# Redesigning a minibinder against a dinitrogenase iron-molybdenum cofactor biosynthesis domain-containing protein

The target was a bacterial dinitrogenase iron-molybdenum cofactor biosynthesis domain-containing protein.

Target sequence: MKLAVPTSDGKNISKHVALSKFFYIYEDSKQVDKIENPLVENLKESSAPLHTHEGRGLGAGRIIPSLIAQKGVEVFLAREIGDGMRANMQRMGIKCIETQEKNIEQALSVI

Starting binder: QRVTTMEEAREVILRIMERLADLAQDGKLTKRNADEIYRRELARLERLYAGSPGVDPERVRRQFERLFAILMDDLDDDEEARRRAAQ

In silico complex, binder last:
């Protein structure tokens, strides 16, 4: 079972998913992959505007579920998940688990 | 408190955006007050690097504006999702 967690330091779960630098991918409580968040990473490329061909409001609630799904993730573990993002995760077959734990290892141990 | 590099500016932008996301969750950042809050936070950010040769003001403004737009789009998406669920 592949699980994704938003984190900026690899130790703690980010409070706000859209502002997280990375999404760490776990399998059997071991990190097996890492995704850089393009909404945050592309700030380093200040001269290259980021937009899609469709030009619609490109919030994190639409982009992040697609990125997570491409990695075969089945569960998204976060502290808070917006209603739009939750709906899109569900559409992609990704189960959302909300945790009160800030520390990733602690959050993984109780699920 | 002084910001002297683009890397430092990016980290400050992200910290500001985390605070704005908190305000939005609390209903204190809305479409009605977005322009005021945007201008206030951008002015505060600009004061932090004023005169620093390692910081390009236009790049900072574009990065902040982009993240702010993403936050506002997520608010719209969240509201729409709630509206569909409440039919």
């Amino acid at each position: 079972m592949k699980l994704a967690v938003p984190t900026s330091d690899g130790k703690n779960i980010s409070k706000h998913v859209a502002l997280s630098k990375f999404f760490y991918i776990y399998e059997d409580s071991k990190q097996v992959d890492k995704i850089e968040n393009p909404l945050v990473e592309n700030l380093k490329e200040s001269s290259a505007p980021l937009h899609t061909h469709e030009g619609r409001g490109l919030g994190a609630g639409r982009i992040i579920p697609s990125l997570i799904a491409q990695k075969g993730v089945e569960v998204f573990l976060a502290r808070e998940i917006g209603d739009g993002m939750r709906a899109n995760m569900q559409r992609m077959g990704i189960k959302c688990i909300e945790t009160q734990e800030k520390n990733i290892e602690q959050a993984l141990s109780v699920i | 408190q002084r910001v002297t590099t683009m890397e430092e500016a990016r980290e400050v932008i992200l910290r500001i955006m985390e605070r704005l996301a908190d305000l939005a969750q609390d209903g204190k950042l809305t479409k009605r007050n977005a322009d005021e809050i945007y201008r206030r936070e951008l002015a505060r950010l600009e004061r932090l690097y004023a005169g620093s040769p390692g910081v390009d003001p236009e790049r900072v403004r574009r990065q902040f504006e982009r993240l702010f737009a993403i936050l506002m789009d997520d608010l719209d998406d969240d509201e729409e999702a709630r509206r569909r669920a409440a039919q």

All structures and effects on binding here were computed, so they are plausible estimates and not measurements.

## Round 1: leucine 14 to arginine

The leucine 14 to arginine variant was predicted to underperform the incumbent, at this point the starting design. Leu14, on the binder's first helix, had rested against the target's Val40. Arginine lay beside the target's Lys21 instead, and binder Gln63 and Leu67 lost their contacts with target Leu43. Trading a hydrophobic contact for neighbouring positive charges probably explained the loss.

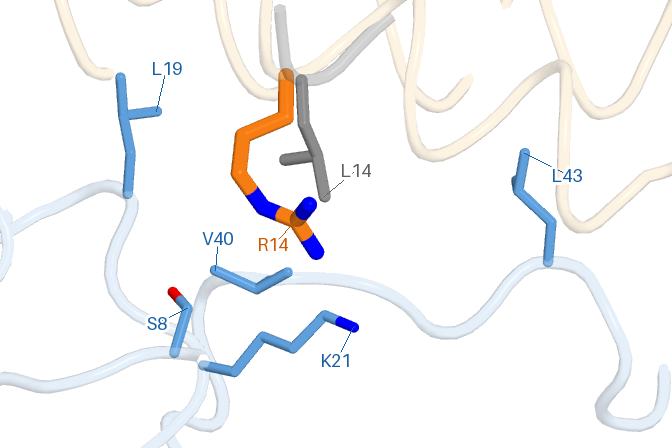
Leucine 14 to arginine near target Lys21, Val40 and Leu43, with the old side chain gray, the new one orange and target residues blue. Dashes in these pictures mark polar contacts in a single prediction; the text goes by what most predictions agree on, which may be fewer bonds.

## Round 2: aspartate 22 to leucine, glutamine 25 to isoleucine, aspartate 78 to tyrosine

These mutations together seemed to leave predicted affinity far lower. On the first helix, Asp22 had formed a salt bridge with target Lys15 and a hydrogen bond with His16, while Gln25 had bonded to target Glu80. On the third, Asp78 had engaged the target backbone at Asp83 and Gly84. The variant could not be placed reliably, so I could only suspect that these polar sites suited hydrophobic replacements poorly.

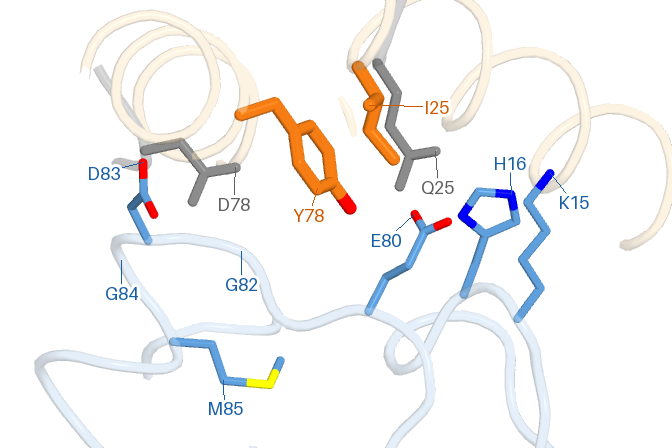
Aspartate 78 to tyrosine and glutamine 25 to isoleucine, overlaid on the incumbent's pose, near target His16, Glu80, Asp83 and Gly84.

## Round 3: aspartate 22 to asparagine

Next came aspartate 22 to asparagine, which hurt predicted binding. The amide hydrogen-bonded to target Lys15 and His16 but could not form the salt bridge. A new bond from binder Arg59 to the target's Lys44 backbone did not compensate. With the shape nearly unchanged, the negative charge appeared to be what mattered.

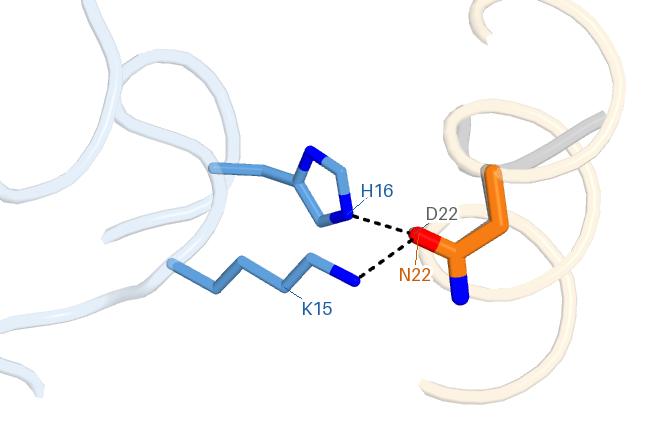
Aspartate 22 to asparagine beside target Lys15 and His16.

## Round 4: arginine 62 to glutamate

Against the incumbent, arginine 62 to glutamate roughly tied on predicted affinity and was not kept. Binder Arg62, on the third helix, had only grazed target Ser46 and Ser47, and glutamate just brushed Ser46. Although binder Glu18 lost its contact with target His16, the charge reversal was tolerated, as one might expect at the rim of an interface.

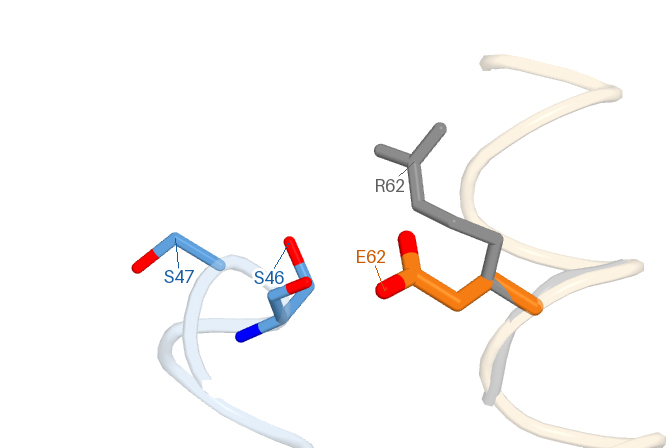
Arginine 62 to glutamate near target Ser46 and Ser47.

## Round 5: glutamine 25 to lysine, arginine 62 to tyrosine, aspartate 78 to glutamate

For modelled binding, this combination was harmful. Binder Lys25 turned the hydrogen bond with target Glu80 into a salt bridge, and Tyr62 reached target Pro49. The longer Glu78, however, lost the bond to the target's Gly84 backbone and put its charge near Asp83, whose salt bridge with binder Arg82 disappeared. That disturbance may have outweighed the gains, though no mutation was tested alone.

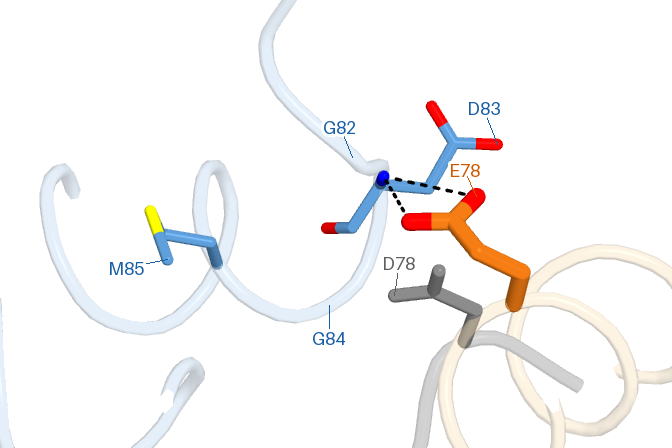
Aspartate 78 to glutamate beside target Gly82, Asp83 and Gly84.

## Round 6: glutamine 63 to methionine, leucine 67 to alanine, glutamate 80 to lysine

This third-helix variant fell short of the incumbent in predicted binding. Binder Met63 and Ala67 both still touched target Leu43, but methionine could not repeat glutamine's hydrogen bond to its backbone. Binder Glu80 had skimmed target Arg62, whereas lysine found no lasting partner. Binder Asp77 also lost its salt bridge to that arginine, and Asp74 its bond to target Gly61. The cost may have been spread over these polar contacts.

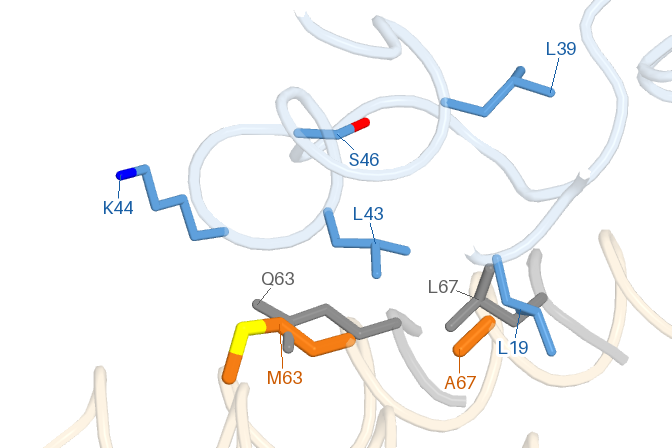
Glutamine 63 to methionine and leucine 67 to alanine around target Leu39, Leu43 and Lys44.

## Round 7: glutamine 25 to arginine, arginine 66 to valine, aspartate 78 to asparagine

Computed affinity came out far lower with these mutations. Binder Arg25 paired with target Glu80 but also approached the positive Lys15. Val66 kept arginine's contact with target Leu50 and added Leu43, while Asn78 preserved aspartate's backbone bonds. Repulsion at Lys15 and loss of the bridge from binder Asp77 to target Arg62 were possible causes, though the contacts hardly accounted for so large a drop.

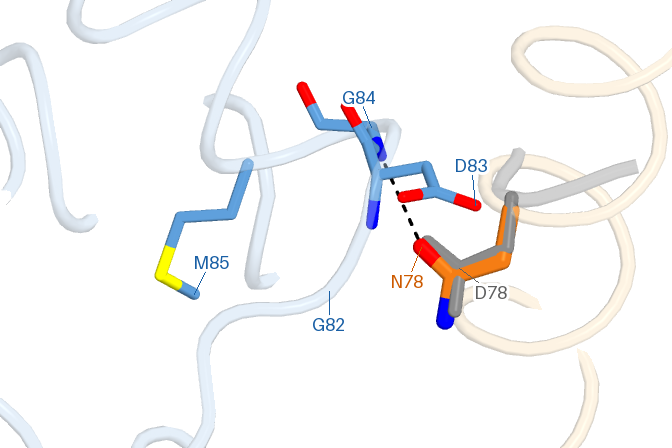
Aspartate 78 to asparagine beside target Gly82, Asp83 and Gly84.

## Round 8: aspartate 22 to glutamate, glutamate 80 to glutamine, arginine 84 to phenylalanine

This set hurt predicted binding badly. Binder Glu22 kept the salt bridge to target Lys15 but lost the hydrogen bond to His16. Gln80 remained marginal beside target Arg62, and Phe84 removed a repulsion with target Arg91 without finding a partner. Position 22 may have needed aspartate's length as well as its charge, but the other mutations could have contributed.

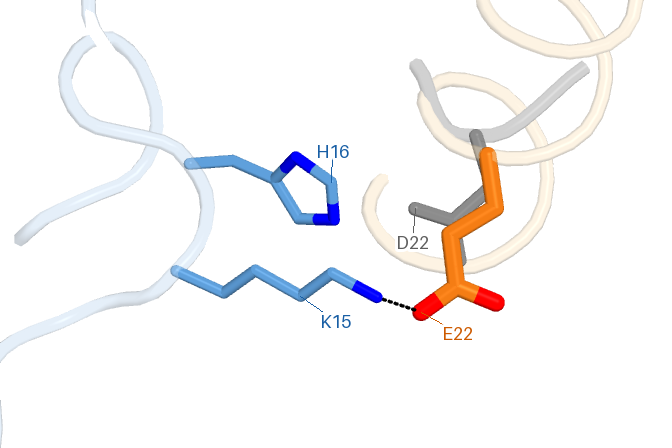
Aspartate 22 to glutamate beside target Lys15 and His16.

## Round 9: leucine 14 to valine

The leucine 14 to valine variant lost to the incumbent on predicted affinity. The shorter side chain no longer reached target Val40 and only grazed Leu19, and binder Glu11 lost its salt bridge to target Lys21. Taken with the arginine result, this suggested that the site wanted a hydrophobic residue with leucine's reach.

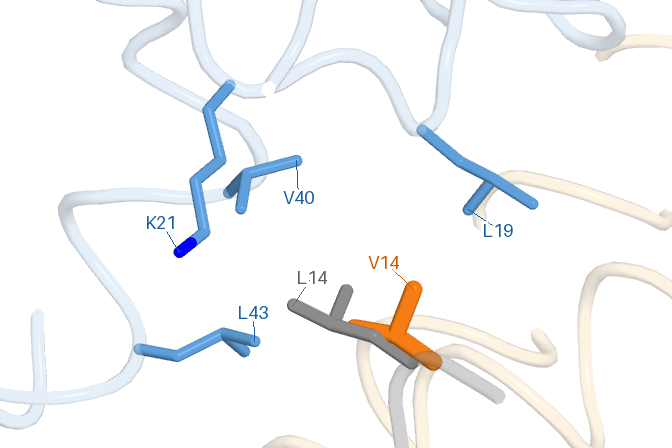
Leucine 14 to valine near target Leu19, Lys21 and Val40.

## Round 10: arginine 10 to tyrosine

For predicted binding, arginine 10 to tyrosine was beneficial, and the variant became the incumbent. Arg10, on the first helix, had bonded to the target's Val40 backbone and touched Leu43, but sat close to the positive Lys21. Tyrosine lay against target Asn42 and Leu43 with no such repulsion, which probably helped. Binder Arg66 gained a hold on target Leu39 and Ile70 on Ala60, while Gln63 and Leu67 lost contacts with target Leu43.

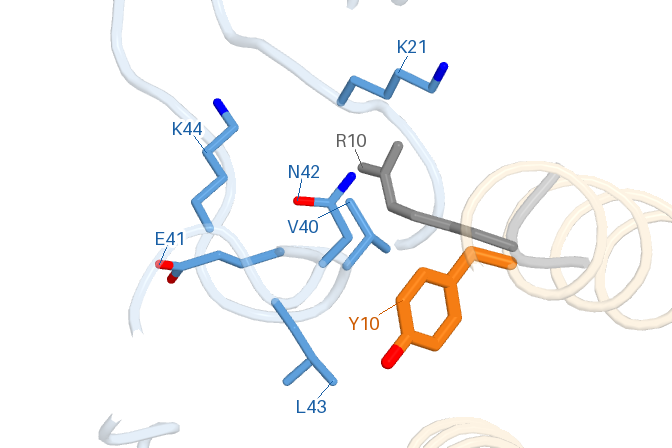
Arginine 10 to tyrosine near target Lys21, Val40, Asn42 and Leu43.

## Round 11: glutamate 11 to aspartate, glutamate 18 to aspartate, glutamine 25 to asparagine

This variant was predicted to bind far less well than the new incumbent. Each mutation shortened a first-helix side chain. Asp11 still bridged to target Lys21 and Asn25 still bonded to Glu80, but Asp18 held His16 without reaching Leu19. Binder Ile70 also left target Gly59 and Ala60. The shorter residues may have shifted the binder's seating, at a cost that new contacts elsewhere did not repay.

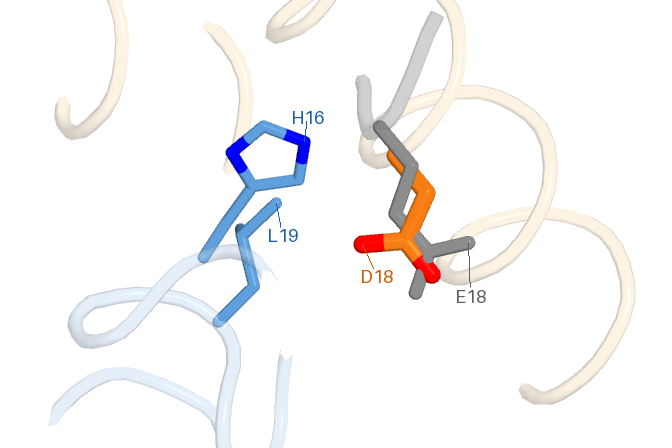
Glutamate 18 to aspartate near target His16 and Leu19.

## Round 12: aspartate 22 to glutamate, leucine 67 to tyrosine, arginine 82 to serine

These mutations appeared to leave modelled affinity far lower. Binder Asp22 had held target Lys15 and His16, Leu67 had lightly touched Leu39 and Val40, and Arg82 had bridged to Asp83. No trustworthy binding geometry emerged for the variant. Serine could not supply that salt bridge and tyrosine may have been too bulky, but neither could be singled out.

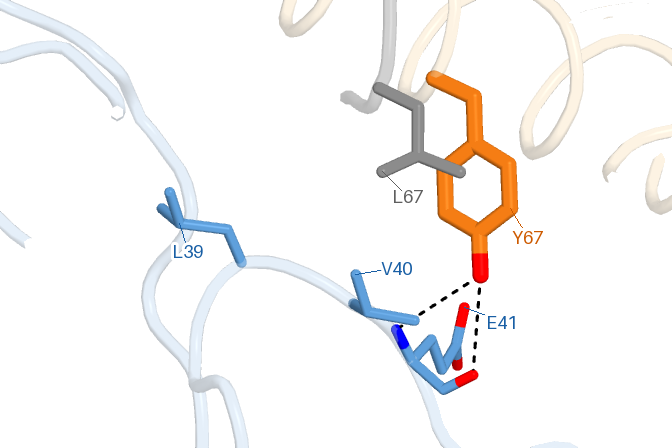
Leucine 67 to tyrosine near target Leu39, Val40 and Glu41.

## Round 13: glutamate 11 to leucine, leucine 67 to valine, aspartate 77 to histidine

This trio severely hurt predicted binding. Binder Glu11 and Asp77 had formed salt bridges with target Lys21 and Arg62 respectively, while Leu67 had made only glancing contact. The variant's placement was too uncertain to read new contacts from, but removing acids that faced basic target residues was a plausible cause.

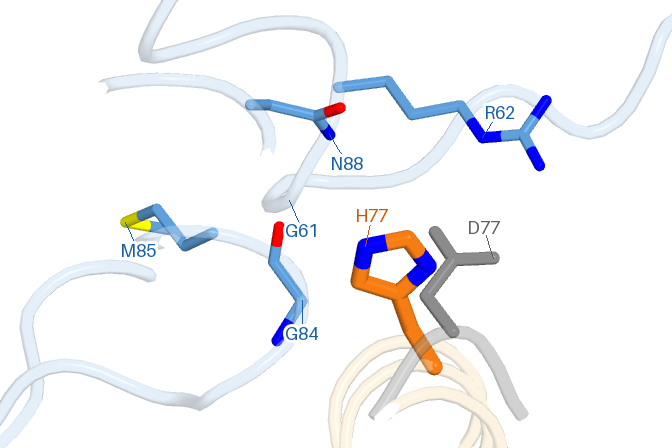
Aspartate 77 to histidine near target Gly61, Arg62 and Met85.

## Round 14: tyrosine 38 to arginine, arginine 66 to alanine, aspartate 73 to serine

Against the incumbent, this variant won on predicted affinity, and all three mutations were carried forward. Position 38, on the binder's second helix, had no persistent target contact before or after. Ala66 gave up arginine's bonds to the target backbone at Pro38 and Leu39 and settled against Leu43. Asp73 had merely skirted the target's glycine-rich loop, whereas Ser73 bonded to its backbone at Gly59.

Binder Arg59 and Gln63 gained bonds to the target backbone at Lys44 and Leu43, and Tyr10 shifted from target Asn42 to Lys44. Smaller side chains may have let the third helix sit better, though the credit belonged to the set.

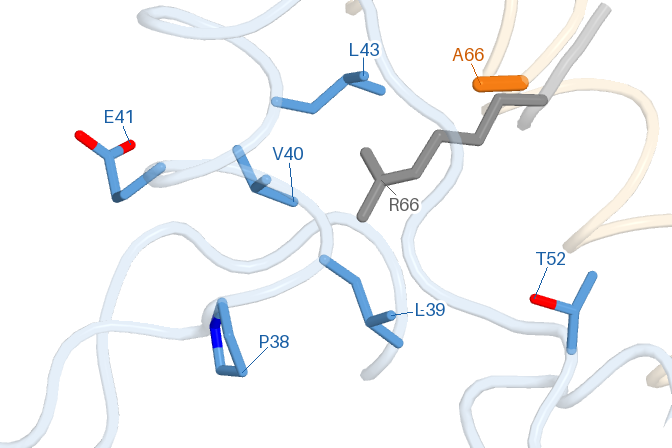
Arginine 66 to alanine near target Pro38, Leu39 and Leu43.

## Round 15: glutamate 18 to lysine, aspartate 22 to asparagine, aspartate 74 to serine

For computed binding, these mutations were very harmful. Binder Lys18 kept glutamate's contacts with target His16 and Leu19, while Asn22 again gave up the salt bridge to Lys15. Asp74 had hydrogen-bonded to the target backbone at Ala60 and Gly61, which serine scarcely reached. Binder Ala66 and Ile70 lost contacts too. Asn22 had already been costly alone, and losing the Asp74 anchor probably added to that.

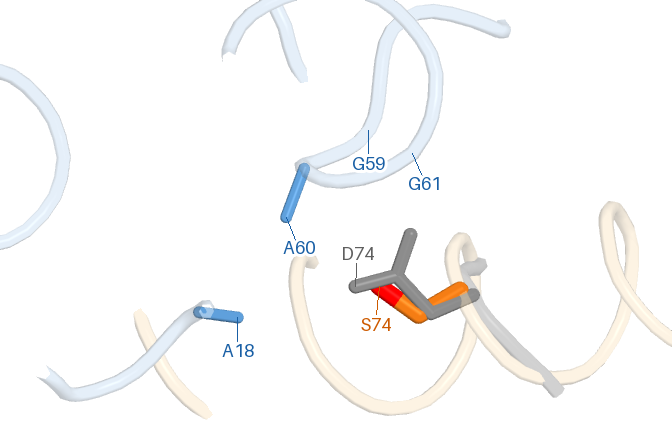
Aspartate 74 to serine near target Gly59, Ala60 and Gly61.

## Round 16: arginine 62 to lysine, glutamine 63 to methionine, arginine 82 to histidine

This variant trailed the incumbent by a wide margin in predicted binding. Binder Lys62 found target Leu50, where arginine had only brushed Ser47. But Met63 lost glutamine's bond to the target's Leu43 backbone, His82 lost arginine's salt bridge to target Asp83, and Ala66 came away from Leu43. Position 62 had already tolerated a charge reversal, so I suspected the other two mutations.

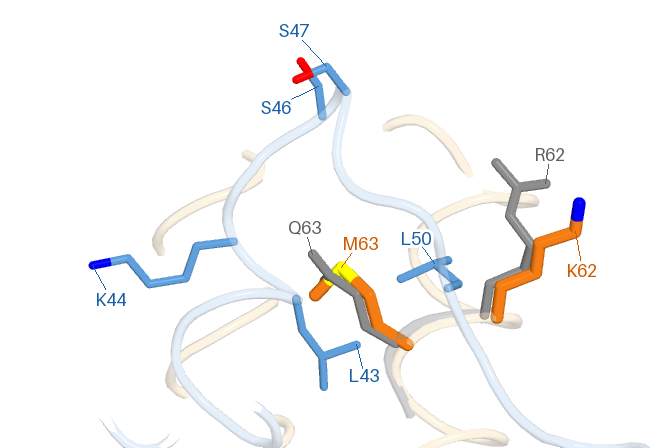
Glutamine 63 to methionine and arginine 62 to lysine near target Leu43, Ser47 and Leu50.

## Round 17: glutamine 25 to serine, isoleucine 70 to valine, aspartate 78 to asparagine

These mutations seemed to leave predicted affinity about where it was, and the incumbent stayed. Binder Ser25 lost the bond to target Glu80, and Arg59 its bond to Lys44. Val70 kept isoleucine's contacts with target Leu39 and Gly59, and Asn78 kept the backbone bonds to Asp83 and Gly84. This suggested that charge at position 78 was dispensable, and that asparagine alone had not caused the drop in round 7.

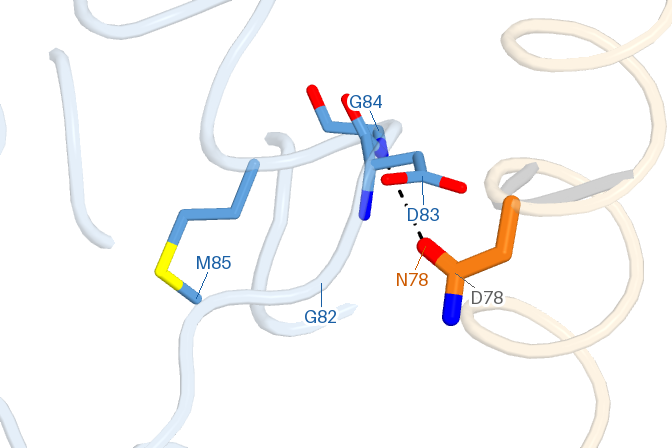
Aspartate 78 to asparagine next to target Gly82, Asp83 and Gly84.

## The final design

The best design came from round 14 and carried arginine 10 to tyrosine, tyrosine 38 to arginine, arginine 66 to alanine and aspartate 73 to serine. It was predicted to bind far better than the start, with a confidently modelled interface.

Final binder: QRVTTMEEAYEVILRIMERLADLAQDGKLTKRNADEIRRRELARLERLYAGSPGVDPERVRRQFEALFAILMSDLDDDEEARRRAAQ

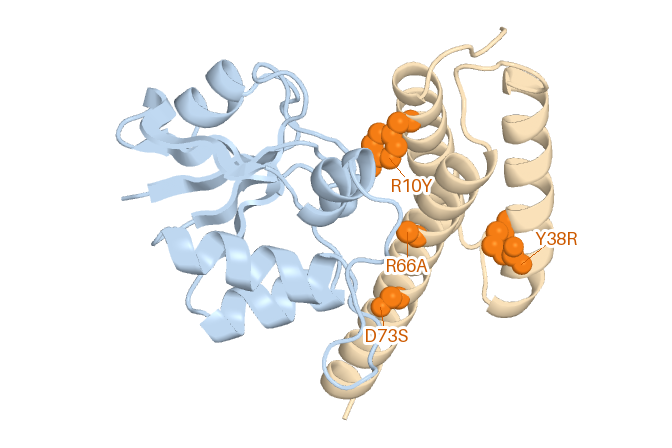
The whole final complex, with the target pale blue, the binder pale orange and side chains that differ from the start as orange spheres.

## What this target wanted

On the binder's first helix, the predictions favored tyrosine at 10, which ended up against target Val40 and Lys44, leucine at 14 against Val40, and aspartate at 22 between Lys15 and His16. Single mutations supported each of these. The best design also kept Glu11 paired with target Lys21, and Met17 and Glu18 against Leu19.

On the third helix, where the evidence came mostly from combined mutations, they favored Ala66 and Leu67 against target Leu43, and isoleucine or valine at 70 against Leu39. Polar side chains served the exposed target backbone: Gln63 at Leu43, Ser73 at Gly59, Asp74 at Ala60 and Gly61, and aspartate or asparagine at 78 beside Asp83 and Gly84. Binder Asp77 and Arg82 supplied salt bridges to target Arg62 and Asp83.

Binder position 62 tolerated a charge reversal, and 25 accepted serine in combination. The predictions argued against positive charge near target Lys21 and possibly Lys15, against shortening Leu14 or neutralizing Asp22, and, less directly, against giving up the salt bridges or the backbone bonds of Gln63 and Asp74.